Target, fumarase D from Enterobacterales: MKRDALNEDDYDEVCRVIGDAVVVLAESGHETKREEISALLKRARQHRSHSERDEQRMLEHAIRLVKP

Starting antibody Fv, numbered sequentially along each chain: VH: EVQLVESGGGLVQPGGSLRLSCAASGFSGFFPAMNWVRQAPGKGLEWVGEIRSELHSYTTHYAESVKGRFTISRDDSKNSLYLQMNSLKTEDTAVYYCARLPSSKGSPLANLLDNVPWGQGTTVTVSS VL: DIVMTQTPLSLSVTPGQPASISCKSSQSLVSSRGRNLLNWVLQKPGQSPQRLIYEASIRDSGVPDRFSGSGSGTDFTLKISRVEAEDVGVYYCMQTYDGITFGQGTKLEIK

Structure prediction before any mutation:
Amino acid sequence: MKRDALNEDDYDEVCRVIGDAVVVLAESGHETKREEISALLKRARQHRSHSERDEQRMLEHAIRLVKP
Amino acid sequence: EVQLVESGGGLVQPGGSLRLSCAASGFSGFFPAMNWVRQAPGKGLEWVGEIRSELHSYTTHYAESVKGRFTISRDDSKNSLYLQMNSLKTEDTAVYYCARLPSSKGSPLANLLDNVPWGQGTTVTVSS
Amino acid sequence: DIVMTQTPLSLSVTPGQPASISCKSSQSLVSSRGRNLLNWVLQKPGQSPQRLIYEASIRDSGVPDRFSGSGSGTDFTLKISRVEAEDVGVYYCMQTYDGITFGQGTKLEIK
């Protein structure tokens, strides 16, 4: 099965989420390797509630793209 | 572990000036945004102002009660934050804390990194 | 400025009993991305403040699960399911939507 396709708005949002993770890691003196980015995004997803399903979905796509 | 240490407090007369410092120890990176918060004796917490990271051109914002009198600056090469206080008033008497607090303009992902404890504070007394 | 109003301003609680603190903001704290930019901070006697909860409901690392935050928009609640002696101190809500504003604080004591 192919993964779900992203529409253009979702694509931009996924890019923003990945970019946010990189910036946060870099500004905090952490390495910006795929493992660090993926771990931060997974922690972010764990903290999203059911009412934040759009954000959970965007995080899931971002994690899939950054897979170590 | 990161620790924030404030210094530079003291006794000063109304109209005087004082410069506070906040140094990060055990830290190996930048802070996205840094804040000063104060607490007058027996009172609650009051935000003083913030300074953002280099990515946001070190923009500053201040509480109305201190605007025009206080200036926040930072030196990322020393992991240090400063508060220049001019034209001090008796109502500026407080314990001053530095803290890494979230900003509406910053990424919420920063909250998932280790929480940085507030400093122990430095006491400023403005009295005749 | 966004005004933050806490109730009650003081609580005296028998150990093991629940406590509940309300915080109301003068405007919505929901960001453009749907996050409630509301935090809970505890200042224990003689200590510096420490954050307990961010984004209204997410506990910081090391915060016991007897602490829970809830609410959205303008109305928020901090609950302690079973108050313990080490929970004494002053609890502040803090908004980070536009600048930073603290509530007045709620002093929690053990009776």

All structures and binding outcomes here are computed predictions rather than measurements.

## Mutant 1

Problem: Heavy Leu112 lies against target Leu40, Arg43, Ala44 and His47, while light Arg33 forms a salt bridge with target Glu13. What does heavy L112Q + light R33E do?

Solution: The pair is predicted to impair binding, so the starting design remains the baseline. No reliable pose emerges. A polar amide may suit the leucine's patch poorly, and glutamate may repel Glu13, but the effects cannot be separated.

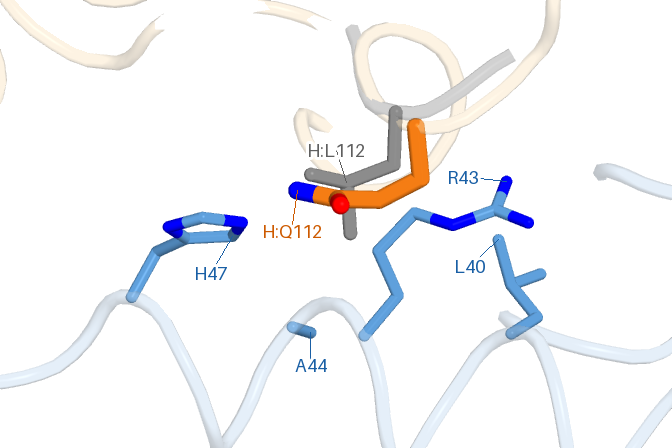
Heavy L112Q, with the old side chain gray, the new one orange, and target Leu40, Arg43, Ala44 and His47 blue. In every panel, a dashed line is a polar contact in that particular model; the text counts only contacts that most of the models share.

## Mutant 2

Problem: Heavy Phe27 grazes target Ser28, and heavy Phe30 touches target Glu27. Heavy Leu109 and Leu112 cover target helices around Val24, Leu40 and Ala44. How does heavy F27T + F30N + L109R + L112I fare?

Solution: It is inferior by the score and cannot be placed with confidence. Putting a charge into the largely nonpolar site of Leu109 is one plausible cause.

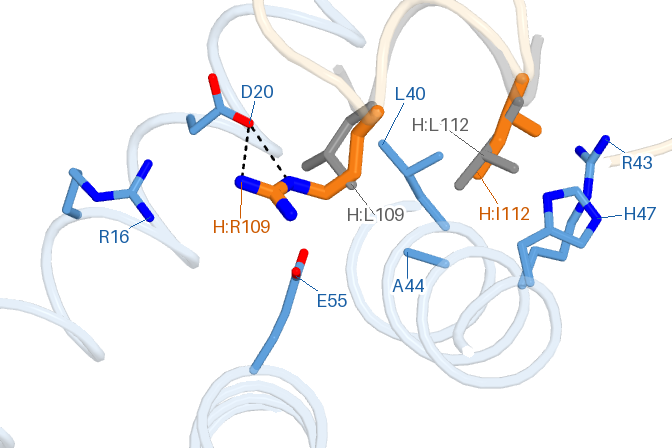
Heavy L109R + L112I, with target Asp20, Leu40, Arg43 and Ala44.

## Mutant 3

Problem: Heavy Ala33, Gly106 and Pro108 make no lasting target contact, whereas heavy Leu109 meets target Asp20, Ala21, Val24 and Leu40. What follows from heavy A33N + G106N + P108R + L109F?

Solution: This mutant is predicted to strengthen binding and becomes the baseline. In CDR-H3, Phe109 keeps the leucine's partners and adds target Val17, Leu41, Ala44 and Leu59, while Arg108 forms salt bridges with target Glu13, Asp20 and Glu55. Asn33 makes a backbone hydrogen bond to target Glu27, and Asn106 finds no steady partner. Filling a hydrophobic pocket and pairing with nearby acids probably both help, though neither is isolated.

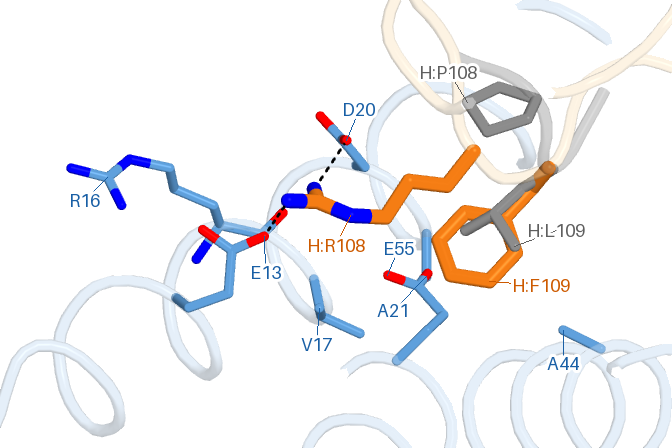
Heavy P108R + L109F, with target Glu13, Val17, Asp20, Ala44 and Glu55.

## Mutant 4

Problem: Heavy Leu55 touches target Glu27, heavy Arg108 pairs with the acids, and heavy Phe109 fills the pocket. Light framework Tyr54 skims target Arg43 and His47. What about heavy L55R + R108K + F109W + light Y54F?

Solution: A weaker binder is expected. The pose shifts, with Arg55 hydrogen bonding to target His30 and Thr32, and Phe54 resting on His47. Lys108 retains target Asp20 and Glu55 but misses Glu13, and Trp109 loses target Val24. Lysine's shorter reach and tryptophan's bulk may spoil the fit.

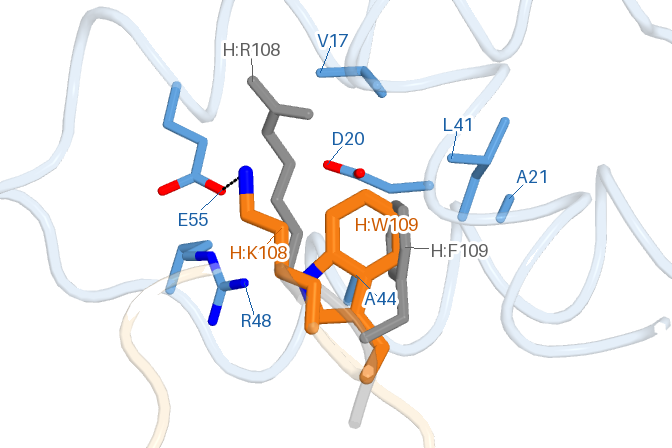
Heavy R108K + F109W, with target Val17, Asp20, Leu41 and Glu55.

## Mutant 5

Problem: Heavy Gly29, in CDR-H1, bonds backbone to backbone with target Gly29. Light Tyr54 brushes target Arg43 and His47. How does heavy G29L + light Y54H compare?

Solution: By the score, it is inferior. Leu29 leaves the target, heavy Ser28 loses its hydrogen bonds to target Gly29 and Glu31, and His54 only grazes Arg43. Glycine may permit a close backbone approach that a side chain disrupts.

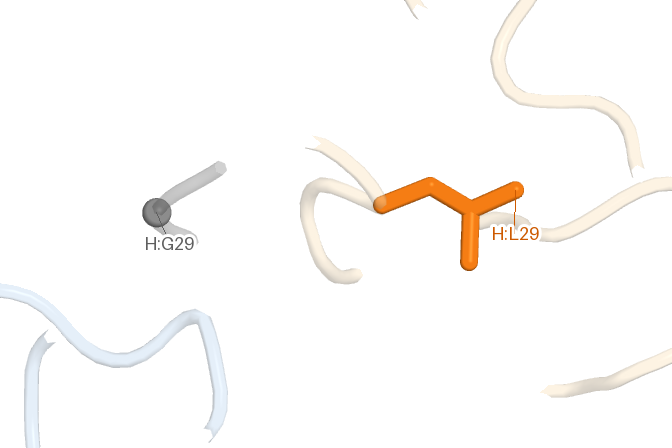
Heavy G29L, with the old binder overlaid on the new pose and no target residue near enough to draw.

## Mutant 6

Problem: Heavy Arg108 engages target Glu13, Asp20 and Glu55, and heavy Phe109 sits among the target's helices. What happens when both turn aliphatic in heavy R108L + F109I?

Solution: The mutations are predicted to weaken binding, and the pose becomes uncertain. Leucine cannot form salt bridges, and the smaller, branched isoleucine probably fills the pocket less well.

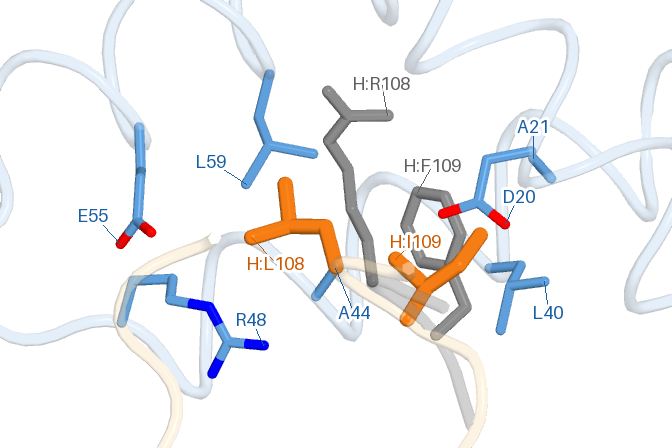
Heavy R108L + F109I, with target Asp20, Leu40, Glu55 and Leu59.

## Mutant 7

Problem: Heavy Leu113 contacts target Val24, Ser28 and Leu40. Light Arg35 pairs with target Glu52 and lies against target Arg48. What is the effect of heavy L113I + light R35I?

Solution: The pair is predicted to improve binding, and both mutations carry forward. Ile113 keeps the same partners, and Ile35 still rests on Arg48. Removing repulsion between the two arginines may outweigh the loss of the Glu52 salt bridge and of that between heavy Arg108 and target Asp20. A subtler fit at 113 could also contribute.

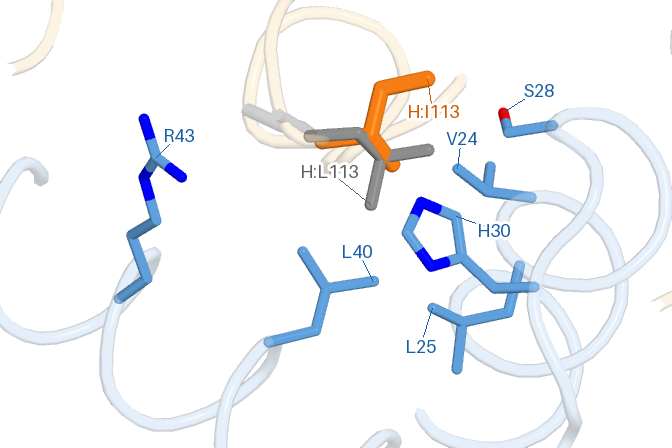
Heavy L113I, with target Val24, Ser28, His30 and Leu40.

## Mutant 8

Problem: Heavy Gly29 bonds to the backbone of target Gly29, while heavy Phe30 just reaches target Ala26 and Gly29. Where does heavy G29L + F30H stand?

Solution: It is expected to be a far weaker binder. Neither new residue holds a contact, and heavy Ser28 again loses its bonds to the target loop. The resemblance to mutant 5 points toward Leu29, though His30 may add to the damage.

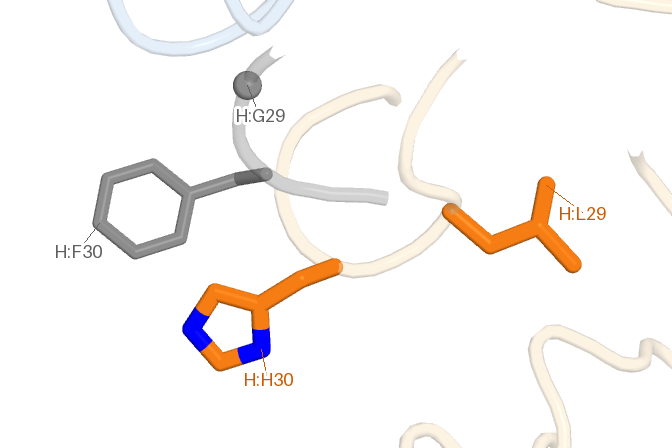
Heavy G29L + F30H, with the old binder overlaid on the new pose and no target residue within drawing range.

## Mutant 9

Problem: Heavy Phe30 skims the target, and heavy Arg108 bridges target Glu13 and Glu55. Heavy Asn111 and light Leu37 lack steady contacts. What does heavy F30N + R108P + N111S + light L37A do?

Solution: The combination is predicted to impair binding. Asn30 gains a backbone bond to target Gly29, but Pro108 merely grazes target Asp20 and Arg48, and Ser111 and Ala37 remain unengaged. The missing salt bridges are the likeliest cost.

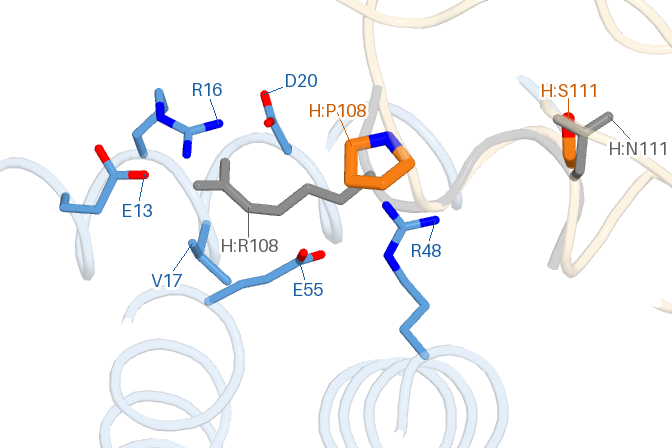
Heavy R108P + N111S, with target Glu13, Asp20, Arg48 and Glu55.

## Mutant 10

Problem: Heavy Asn33 bonds to target Glu27, and heavy Leu112 lies on target Arg43 and Ala44. Light Arg33 pairs with target Glu13, and light Ile35 touches target Arg48. How does heavy N33I + L112D + light R33Y + I35Y fare?

Solution: The mutant is inferior by the score. Ile33 keeps the backbone bond, Asp112 forms a salt bridge with Arg43, and Tyr35 hydrogen bonds to Arg48, while light Tyr33 loses Glu13. The new polar bonds may not repay the leucine's lost packing, since polar groups must shed water to form them.

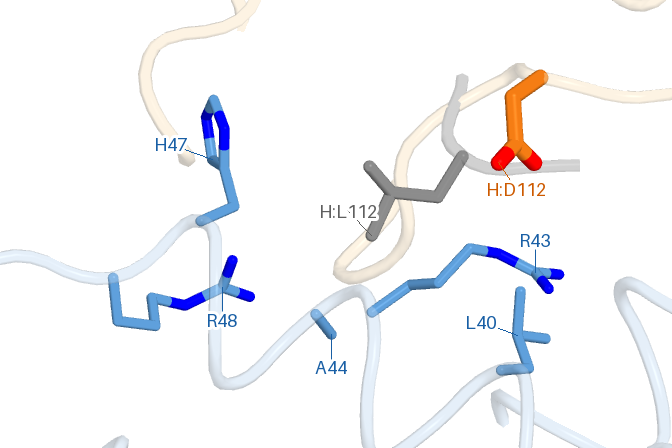
Heavy L112D, with target Arg43, Ala44, His47 and Arg48.

## Mutant 11

Problem: Heavy Asn33 holds the backbone of target Glu27, and heavy Arg108 pairs with target Glu13 and Glu55. What results from heavy N33A + R108Y?

Solution: These mutations are predicted to weaken binding sharply. Ala33 loses contact, and Tyr108 lies against target Arg48, Glu55 and Leu59 without salt bridges. Aromatic packing seems a poor substitute for charge pairing here, although the lost backbone bond may also matter.

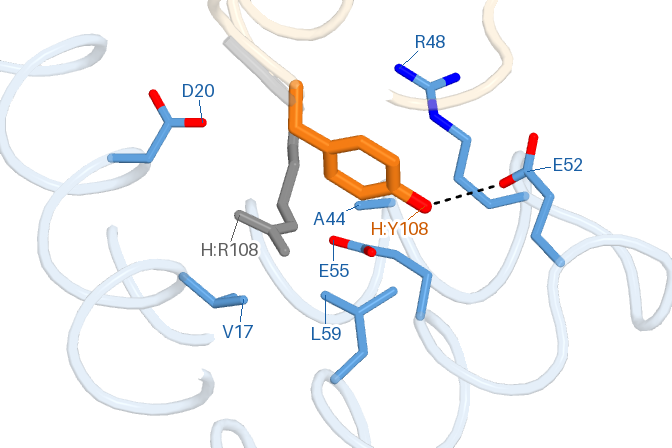
Heavy R108Y, with target Asp20, Arg48, Glu55 and Leu59.

## Mutant 12

Problem: Heavy Asn33 bonds to target Glu27, and light Ile58, in CDR-L2, leans on target His47. What about heavy N33Y + light I58H?

Solution: This is expected to be a weaker binder. Tyr33 only brushes Glu27, and His58 makes glancing contact with target His47, Arg48 and Glu52. The rings probably fit less snugly than the residues they replace.

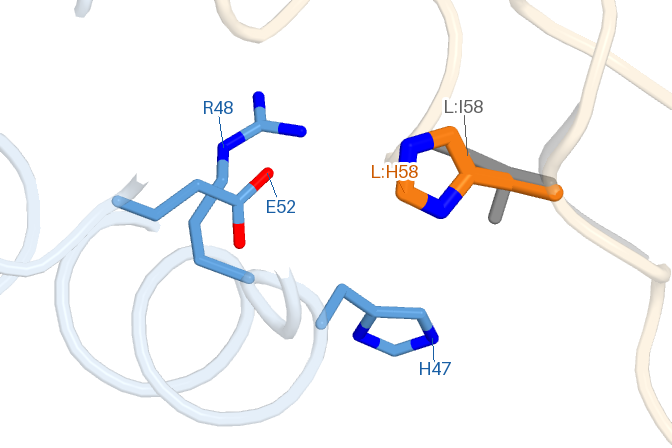
Light I58H, with target His47, Arg48 and Glu52 and the old binder overlaid on the new pose.

## Mutant 13

Problem: Heavy Arg100 bonds to the backbone of target Ser28, and heavy Leu112 covers target Arg43 and Ala44. Heavy Arg108 and light Arg33 both pair with target Glu13. How does heavy R100Y + R108W + L112K + light R33K compare?

Solution: It is far inferior by the score. Tyr100 still bonds to Ser28, but Trp108 offers packing in place of salt bridges, Lys33 hardly reaches Glu13, and Lys112 sits near target Arg48. Lost attraction and added repulsion likely act together.

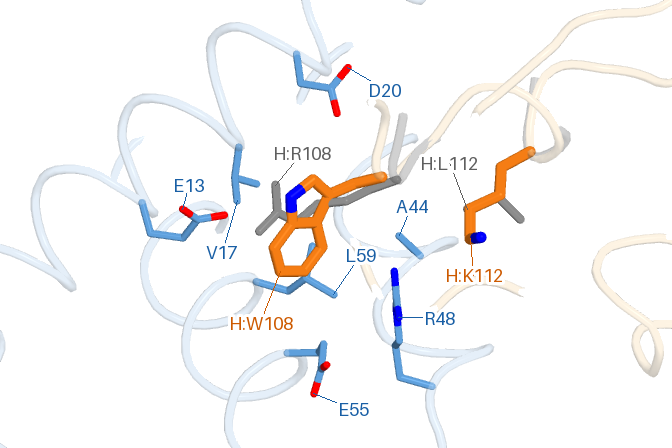
Heavy R108W + L112K, with target Glu13, Ala44, Arg48 and Glu55.

## Mutant 14

Problem: Heavy Gly29 and Pro32 meet target Gly29, heavy Phe109 occupies the pocket, and light Ile58 touches target His47. What follows from heavy G29A + P32A + F109Y + light I58T?

Solution: The set is predicted to impair binding severely, leaving no dependable pose. Burying a tyrosine hydroxyl among nonpolar residues could be costly, as could reshaping CDR-H1, but no contacts are available to confirm either.

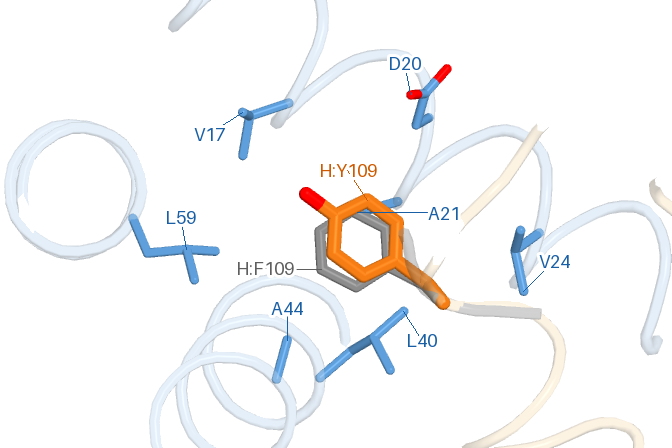
Heavy F109Y, with target Val17, Ala21, Val24, Leu40 and Leu59.

## Mutant 15

Problem: Heavy Phe27 rests on target Gly29, and heavy Arg100 both touches and hydrogen bonds to target Ser28. What does heavy F27S + R100L do?

Solution: It is predicted to weaken binding. Neither replacement keeps a steady contact, and heavy Ser28 releases target Gly29 and Glu31. A looser hold on this loop apparently outweighs gains elsewhere, including a salt bridge from heavy Asp114 to target Arg43.

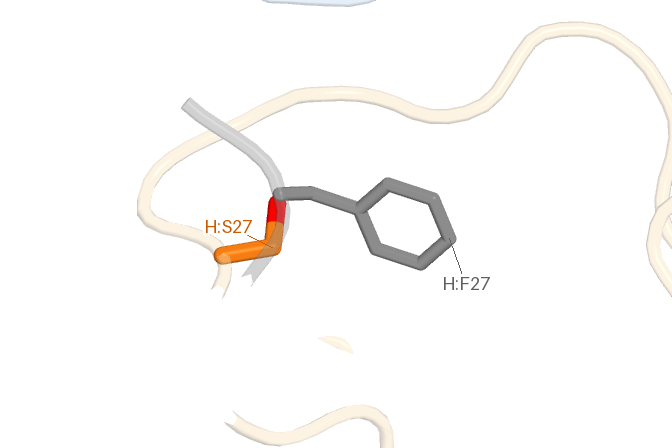
Heavy F27S, with the old binder overlaid on the new pose and no target residue close enough to show.

## Mutant 16

Problem: Heavy Phe30 grazes target Ala26 and Gly29, and light Ser32 has no steady partner. Where does heavy F30S + light S32I stand?

Solution: It is superior by the score and becomes the baseline. Ser30 grazes the same residues, Ile32 stays unengaged, and some packing on target Glu27 and Glu31 disappears elsewhere. The contacts do not explain the gain.

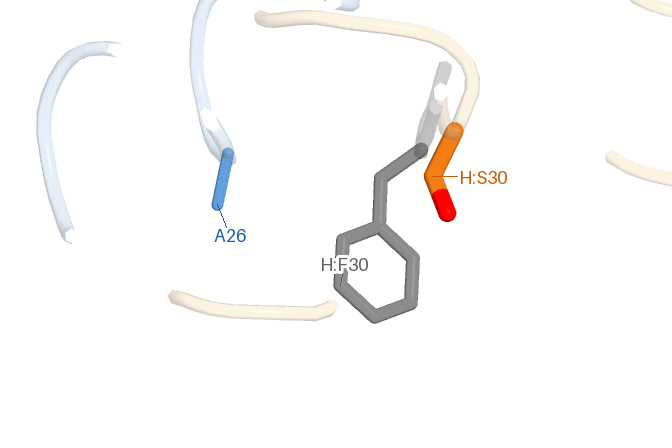
Heavy F30S, with target Ala26.

## Mutant 17

Problem: Light Arg33 forms a salt bridge with target Glu13, while heavy Asn111, light Ser31 and light Thr96 have no lasting contacts. What results from heavy N111S + light S31N + R33Y + T96S?

Solution: A stronger binder is expected, and all four mutations enter the baseline. Tyr33 just reaches Glu13, Ser111 brushes target Arg48, and Asn31 and Ser96 remain unengaged. Heavy Arg108 gains packing against target Glu55, which may help. The light chain's bridge to Glu13 appears dispensable, but the source of the gain is unclear.

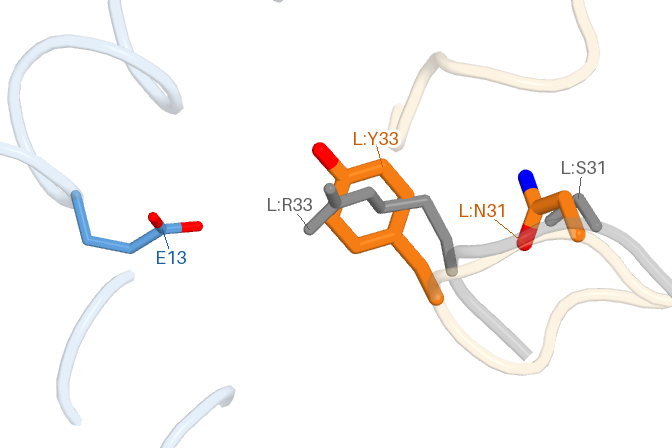
Light S31N + R33Y, with target Glu13.

## Mutant 18

Problem: On the heavy chain, Ser28 bonds to target Gly29, Arg108 pairs with target Glu13 and Glu55, Ser111 skims target Arg48, and Ile113 covers target Val24, Ser28, His30 and Leu40. How does heavy S28T + R108P + S111N + I113L fare?

Solution: It is predicted to weaken binding greatly. Thr28 and Leu113 preserve the existing contacts, and Asn111 loses only a faint one. Pro108 gives up the salt bridges, and neighboring heavy Ser107 loses its hydrogen bond to target Asp20, making R108P the main suspect.

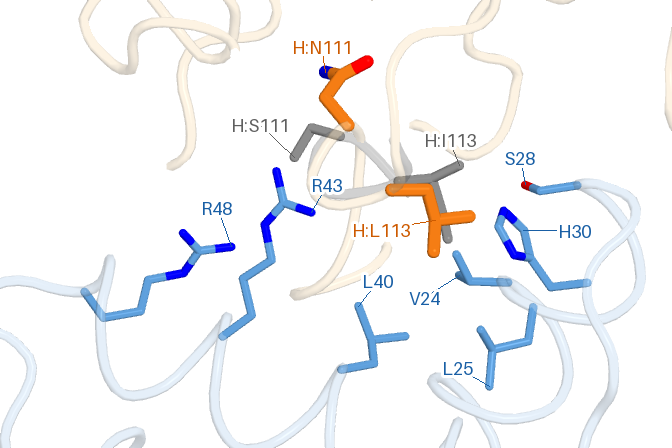
Heavy S111N + I113L, with target Val24, His30, Leu40 and Arg48.

## What the target wants

The best design is mutant 17, far superior to the start by the score: VH: EVQLVESGGGLVQPGGSLRLSCAASGFSGSFPNMNWVRQAPGKGLEWVGEIRSELHSYTTHYAESVKGRFTISRDDSKNSLYLQMNSLKTEDTAVYYCARLPSSKNSRFASLIDNVPWGQGTTVTVSS VL: DIVMTQTPLSLSVTPGQPASISCKSSQSLVNIYGINLLNWVLQKPGQSPQRLIYEASIRDSGVPDRFSGSGSGTDFTLKISRVEAEDVGVYYCMQSYDGITFGQGTKLEIK

It carries heavy F30S + A33N + G106N + P108R + L109F + N111S + L113I and light S31N + S32I + R33Y + R35I + T96S.

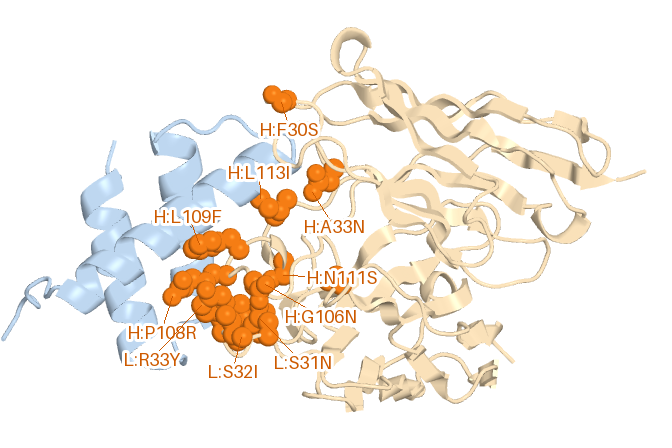
The final complex, with the target pale blue, the binder pale orange and side chains that differ from the start as orange spheres.

The predictions favor an interface centered on CDR-H3. Heavy 109 suits phenylalanine, filling the pocket lined by target Val17, Ala21, Val24, Leu40, Leu41, Ala44 and Leu59. Heavy 108 suits arginine, spanning target Glu13 and Glu55. Aliphatic side chains fit the surrounding surface: heavy Ile113 near target Val24, and heavy Leu112, light Ile35 and light Ile58 along the target helix from Arg43 to Arg48. Light Glu55 supplies the countercharge for that Arg48.

A second grip holds target Glu27 to Gly29. It favors backbone hydrogen bonds from heavy Ser28, Gly29 and Asn33, packing from heavy Phe27 and Pro32, and polar bonds from heavy Arg52 and Arg100.

Because the mutations come in groups, each preference is an inference. On that evidence, the predictions disfavor replacing heavy Arg108 or Phe109 even with close relatives, adding a side chain at heavy Gly29, making heavy 112 polar or charged, and placing positive charge beside target Arg48.